Engineer: The surface to cover is mostly helical, with a little N-terminal loop, on an HTH cro/C1-type domain-containing protein from Flavobacteriales. The binder is a nanobody, numbered sequentially along its chain.

The target, possibly one domain of the protein, is: MFTQEEIKGFKDELPLKGIQMIKSRTGISRPTIYKFLEGEEIRLHLAEKIWKEGWLIIQEMKEKRAELKRHAEEVLNKEY

The starting nanobody is: QVQLVESGGGLVRTGGSLRLSCAASGSGVNTKFIKWYRQAPGLQREWIATIIGPAAVIYASSVEGRFTGSRENEETVYLYLNNLEPEDTAVYYCEVWSDSEEEFYWGQGTQVTVSS

This is the structural model for those sequences.
Amino acid sequence: MFTQEEIKGFKDELPLKGIQMIKSRTGISRPTIYKFLEGEEIRLHLAEKIWKEGWLIIQEMKEKRAELKRHAEEVLNKEY
Amino acid sequence: QVQLVESGGGLVRTGGSLRLSCAASGSGVNTKFIKWYRQAPGLQREWIATIIGPAAVIYASSVEGRFTGSRENEETVYLYLNNLEPEDTAVYYCEVWSDSEEEFYWGQGTQVTVSS
Repeated sequence: MFTQEEIKGFKDELPLKGIQMIKSRTGISRPTIYKFLEGEEIRLHLAEKIWKEGWLIIQEMKEKRAELKRHAEEVLNKEY
Repeated sequence: QVQLVESGGGLVRTGGSLRLSCAASGSGVNTKFIKWYRQAPGLQREWIATIIGPAAVIYASSVEGRFTGSRENEETVYLYLNNLEPEDTAVYYCEVWSDSEEEFYWGQGTQVTVSS
């Protein structure tokens, strides 16, 4: 279902604590998450949960970064 | 340069269906996830769906079961709107992340109007 290239992109996008966050949100064990990340076959519904929750985490981190960047720019522009 | 084009909107009657398209391209554009939003007159933008990788979609509860997202390829996704109601009237936007700019981009939008 997921190609090695897709899994690599997912791994590269996850933040430093991404696996811990996936475990906390899904209840899926770390060994199962590692199997998914290594491209080993796991049960489909678990793979889908890891994938969906991981991308939600990635999206949330990008939204936060963009928000902080906009706030910093607004503060700098007010100096004049 | 990021380029985003939404299309497929139009006027339909209550209960009707439409297919929206989003074509996203450009240097540094991250199409691994593509988001759909809508904005009705006088309201805030409402997140509708996020299309993730080749086949996965996450839906807002307000549209789950009625709307279906899909991906054609790396640059093109669809949003199928079924059982439309007047409350679905809005401008529909897609949104992508730019890795190089570290910002979200959205297109001009496509108008969906549902008549009773």

Analyst: All structures and binding outcomes here are computed predictions, not measurements. Each variant is compared with the reference, the best design so far. Initially that is the starting nanobody, which has no reliable placement on the target.

Engineer: What does Gly53His do in the binder's CDR2 loop?

Analyst: It scores level with the reference and is not kept. Neither version has a dependable pose, so there are no contacts to interpret.

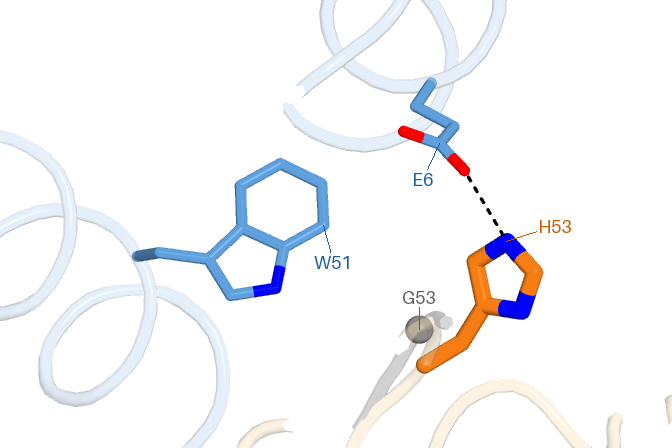
Gly53His near target Glu6 and Trp51, with the old residue gray, the new side chain orange and target residues blue. The close-ups each come from a single predicted structure, whose polar contacts are dashed; the text follows the consensus of the predictions, so the two can differ.

Engineer: And Phe33Leu in CDR1, Val57Glu in CDR2 and Trp97Asp in CDR3 together?

Analyst: That variant scores below the reference. It removes aromatic rings and adds negative charge, but placement remains uncertain, so contacts cannot explain the drop.

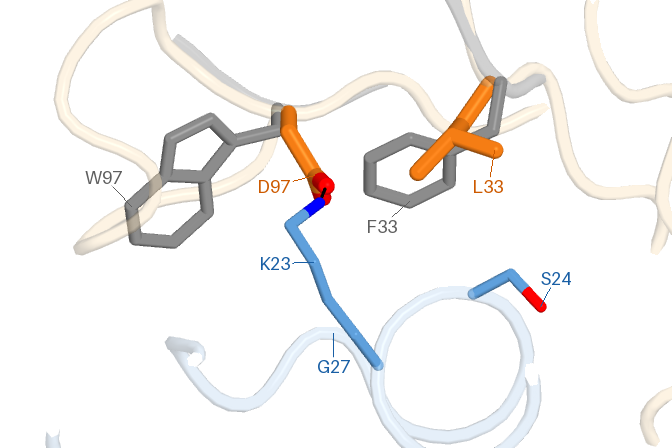
Phe33Leu and Trp97Asp with target Lys23, Ser24 and Gly27, the old binder overlaid on the new pose.

Engineer: What about Gly53His, Ala55Ile and Ala56Pro, all in CDR2?

Analyst: The modelled interaction gets stronger, and this becomes the reference. A credible pose appears, with binder Ile55 nestled against target Phe2, Glu48, Trp51 and Lys52. Binder His53 makes a backbone hydrogen bond with target Trp51, and binder Pro56 grazes target Glu48. Isoleucine plausibly buries more nonpolar surface than alanine, and proline may stiffen the loop. No single substitution can take the credit, though histidine alone is insufficient.

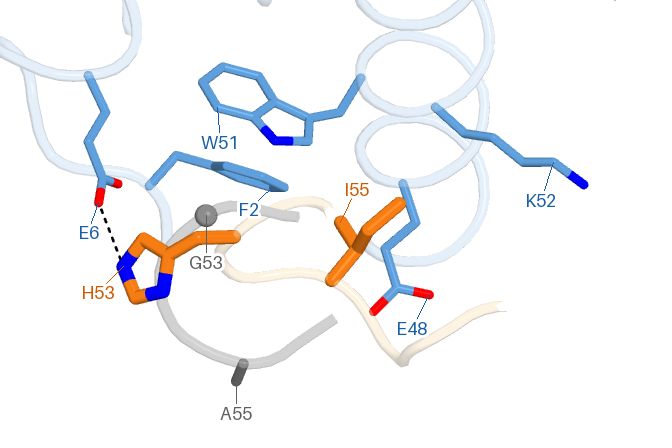
Ala55Ile and Gly53His with target Phe2, Glu48, Trp51 and Lys52, the old binder overlaid on the new pose.

Engineer: How does Phe33Trp fare in CDR1?

Analyst: It scores far below the reference. Binder Phe33 rests against target Trp55, Leu56 and Gln59, whereas the variant cannot be placed reliably. The larger ring may not fit against that helix.

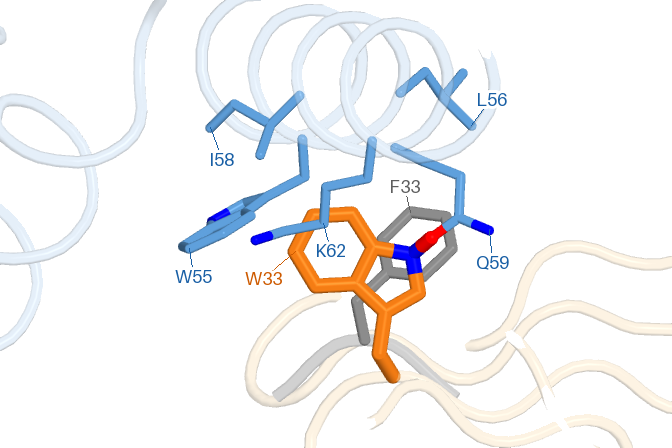
Phe33Trp beside target Trp55, Leu56 and Gln59.

Engineer: And Asn30Thr, in the same loop?

Analyst: The modelled interaction gets much weaker, and the pose becomes uncertain. Binder Asn30 has no consistent contact with the target, so contacts do not explain this. An effect on loop shape is possible.

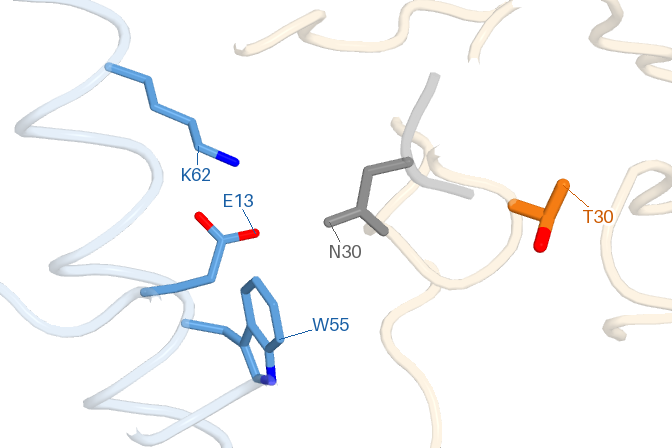
Asn30Thr overlaid on the earlier pose, with target Glu13, Trp55 and Lys62.

Engineer: What if Asn30Arg comes with Glu102Pro and Glu103Arg in CDR3?

Analyst: The combination scores far below the reference, with no trustworthy pose. In the reference, binder Glu103 forms a salt bridge with target Arg70, and binder Glu102 brushes target Lys69. Losing acids beside this basic patch could hurt, but so could the proline or the change in CDR1.

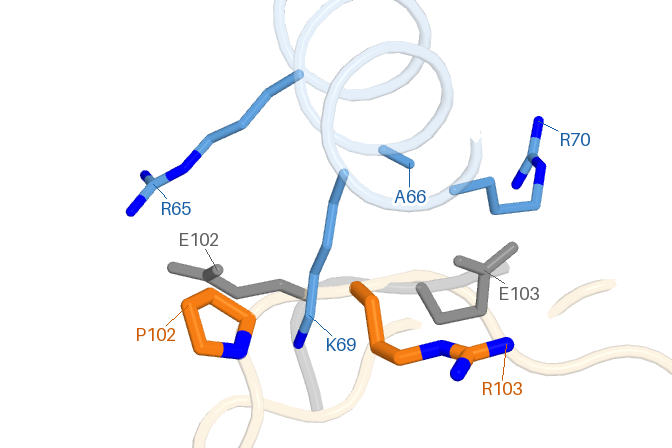
Glu103Arg and Glu102Pro near target Arg65, Ala66, Lys69 and Arg70.

Engineer: Back in CDR2, what about His53Tyr, Pro54Thr and Ile55Leu?

Analyst: Together they make the modelled interaction much weaker. The old residues supply the backbone hydrogen bond to target Trp51 and the packing around target Phe2 and Trp51, while their replacements have no settled position. This patch may demand a particular loop shape, though the effects cannot be separated.

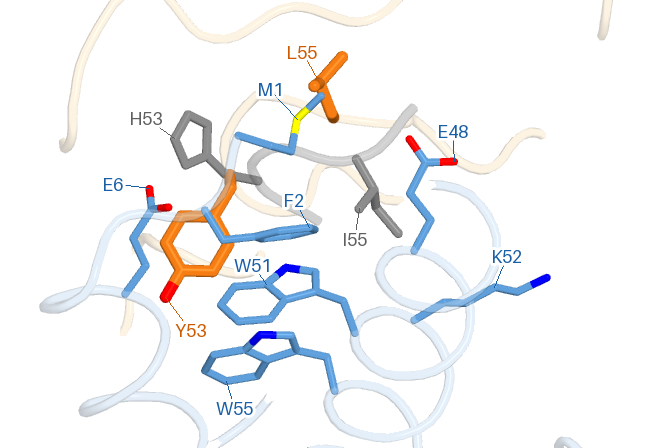
Ile55Leu and His53Tyr overlaid on the earlier pose, with target Phe2, Glu48, Trp51 and Lys52.

Engineer: Does Glu102Asp in CDR3 change anything?

Analyst: It scores about the same, so the reference stands. Light contact with target Lys69 gives way to a salt bridge with target Arg65. Such a pairing may gain little where water competes for the charges.

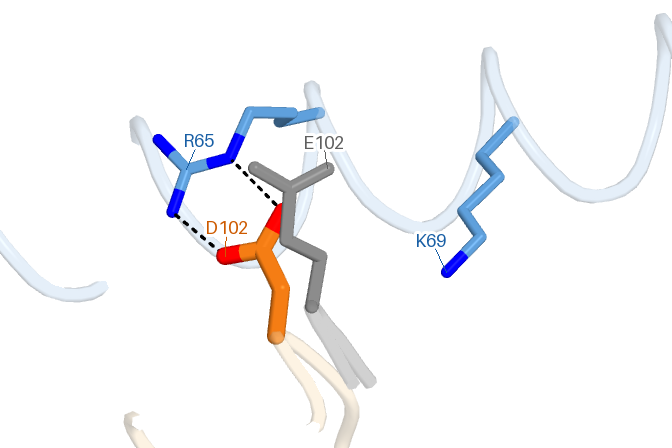
Glu102Asp with target Arg65 and Lys69.

Engineer: And Asp99Trp, also in CDR3?

Analyst: That falls far below the reference. Binder Asp99 forms a salt bridge with target Lys62, despite lying near the like-charged target Glu13. With tryptophan the pose is unreliable, suggesting that the lost bridge or added bulk outweighs any relief from repulsion.

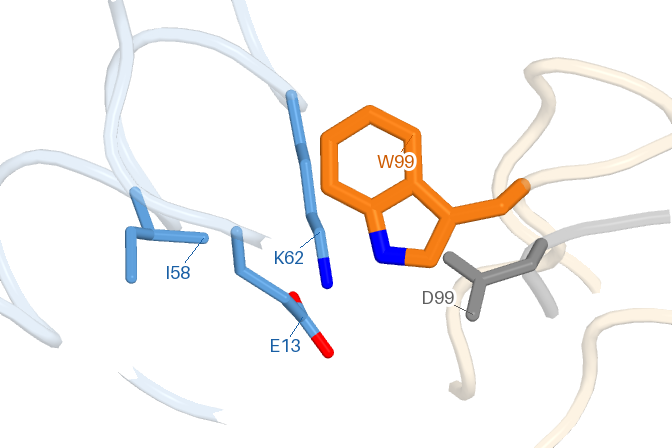
Asp99Trp with target Glu13, Ile58 and Lys62.

Engineer: What happens with Phe33Ile in CDR1?

Analyst: It scores above the reference and is carried forward. Binder Ile33 keeps contact with target Trp55 and Gln59 but gives up target Leu56, while binder Lys32 now leans on target Trp55. Given the tryptophan result, a more compact hydrophobic side chain may let the loop settle closer.

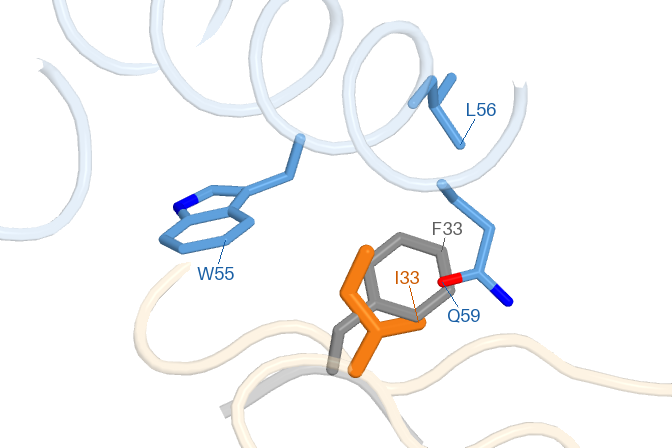
Phe33Ile beside target Trp55, Leu56 and Gln59.

Engineer: How about Ile52Phe and Ile55Gly in CDR2, with Phe104Tyr in CDR3?

Analyst: The modelled interaction gets far weaker, leaving no dependable pose. In the reference, binder Ile52 touches target Trp55, binder Ile55 covers the patch around target Trp51, and binder Phe104 lies along target Gln59, Lys62, Glu63 and Ala66. Glycine removes a packing side chain and the other substitutions add bulk, so any could contribute.

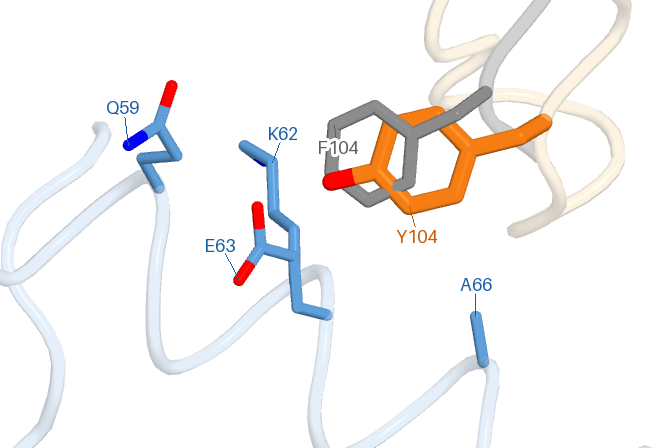
Phe104Tyr with target Gln59, Lys62, Glu63 and Ala66.

Engineer: And Phe104Tyr alone?

Analyst: It scores far above the reference and replaces it. Binder Tyr104 no longer touches target Lys62 or Ala66, but it rests against target Gln59 and Glu63 and hydrogen-bonds to both. Its hydroxyl probably suits these polar partners. Binder Trp97 gains contact with the same pair, and binder Pro56 settles against target Glu48.

Meanwhile, target Glu63 loses both a salt bridge with binder Lys35 and an unfavorable closeness to binder Glu95. Binder Glu101 also loses its backbone hydrogen bond to target Lys69. The previous variant's drop therefore seems to involve one or both of its CDR2 substitutions.

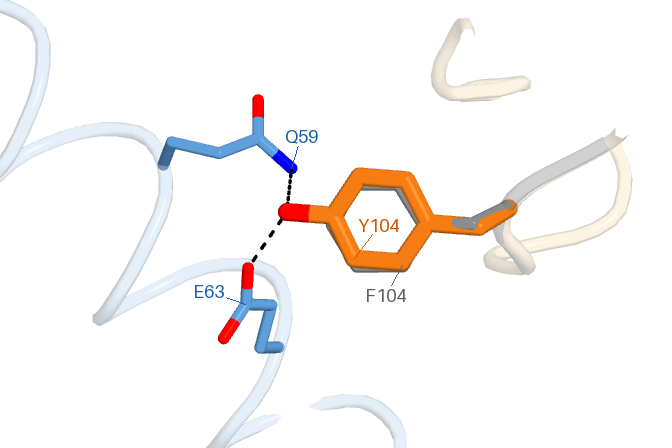
Phe104Tyr with target Gln59 and Glu63, the old binder overlaid on the new pose.

Engineer: What does Glu101Asp do in CDR3?

Analyst: The modelled interaction is essentially unchanged, and the reference stays. Neither acid holds a lasting contact with the target, which may be why shortening it matters little.

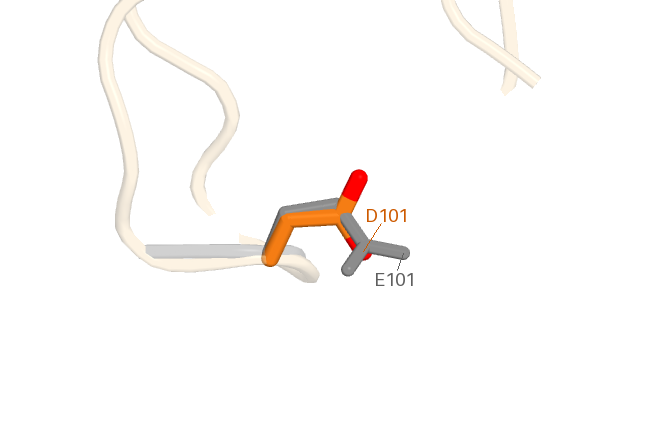
Glu101Asp, with no target residue near enough to draw.

Engineer: And Asn30Arg and Ile33Val in CDR1, with Glu102Ile in CDR3?

Analyst: This variant scores far below the reference and has no clear placement. In the reference, binder Asn30 skims target Lys62, and binder Ile33 meets target Trp55 and Gln59. Binder Glu102 now lies against target Ala66 and forms a salt bridge with target Lys69. Losing that charge or trimming the isoleucine could matter, as could replacing the asparagine.

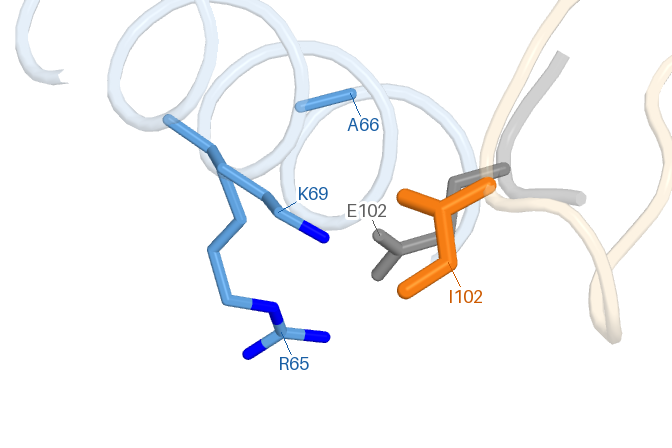
Glu102Ile near target Arg65, Ala66 and Lys69.

Engineer: How does Ile52Pro fare in CDR2?

Analyst: The modelled interaction becomes much weaker. Binder Ile52 sits against target Trp55, but with proline the pose is in doubt. Proline may both sacrifice that nonpolar contact and distort the backbone leading into the loop.

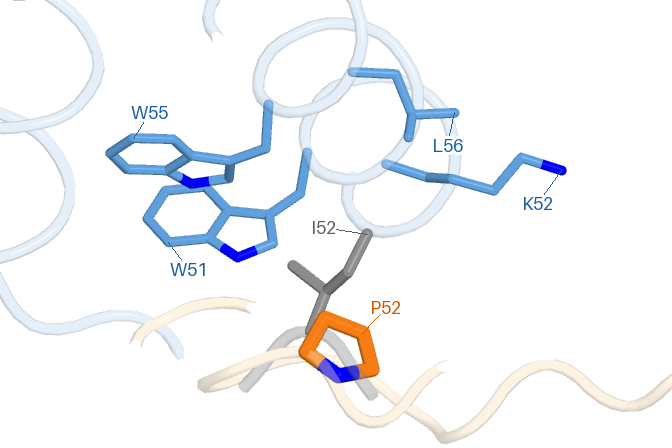
Ile52Pro overlaid on the earlier pose, with target Trp51, Lys52, Trp55 and Leu56.

Engineer: What about Glu103Val in CDR3?

Analyst: It scores on a par with the reference and is not adopted. Binder Glu103 has no persistent target contact in this reference, and valine only grazes target Arg70, so little seems lost or gained.

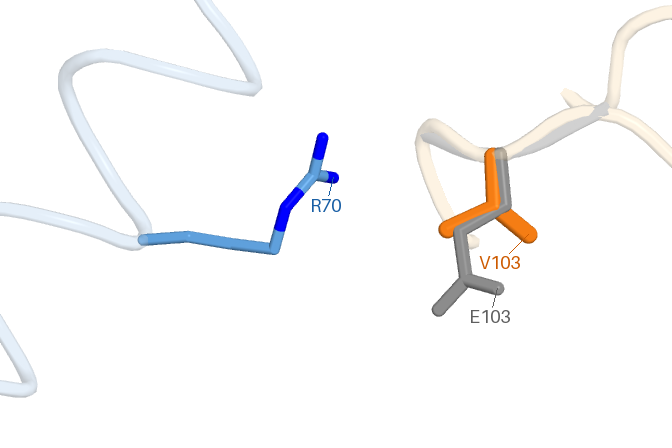
Glu103Val beside target Arg70.

Engineer: Which design is best overall?

Analyst: The one carrying Phe33Ile, Gly53His, Ala55Ile, Ala56Pro and Phe104Tyr. It scores far above the start, although confidence in its predicted interface is only moderate.

Its sequence is: QVQLVESGGGLVRTGGSLRLSCAASGSGVNTKIIKWYRQAPGLQREWIATIIHPIPVIYASSVEGRFTGSRENEETVYLYLNNLEPEDTAVYYCEVWSDSEEEYYWGQGTQVTVSS

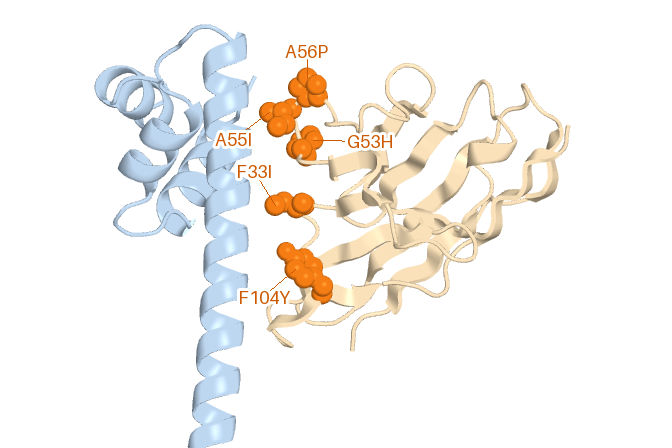
The whole final complex, with the target pale blue, the binder pale orange and side chains that differ from the start as orange spheres.

Engineer: So what does this target want from a binder?

Analyst: The predictions favor compact hydrophobic side chains against its aromatic residues. Binder Ile33 and Ile52 meet target Trp55, while binder Pro54 and Ile55 cover target Phe2 and Trp51, flanked by binder His53 and Pro56. Evidence for those CDR2 substitutions applies to the group.

Farther along the helix, they favor polar complementarity. Binder Tyr104 offers a ring that can hydrogen-bond to target Gln59 and Glu63, with binder Trp97 alongside. Acids at binder positions 99 and 102 pair with target Lys62 and Lys69, with clearer support for the former.

They disfavor tryptophan at binder positions 33 and 99, proline at 52, and replacing binder Asn30, at least with threonine, despite its scant contact. Aspartate at binder position 101 or 102 and valine at 103 appear tolerated, but bring no predicted gain.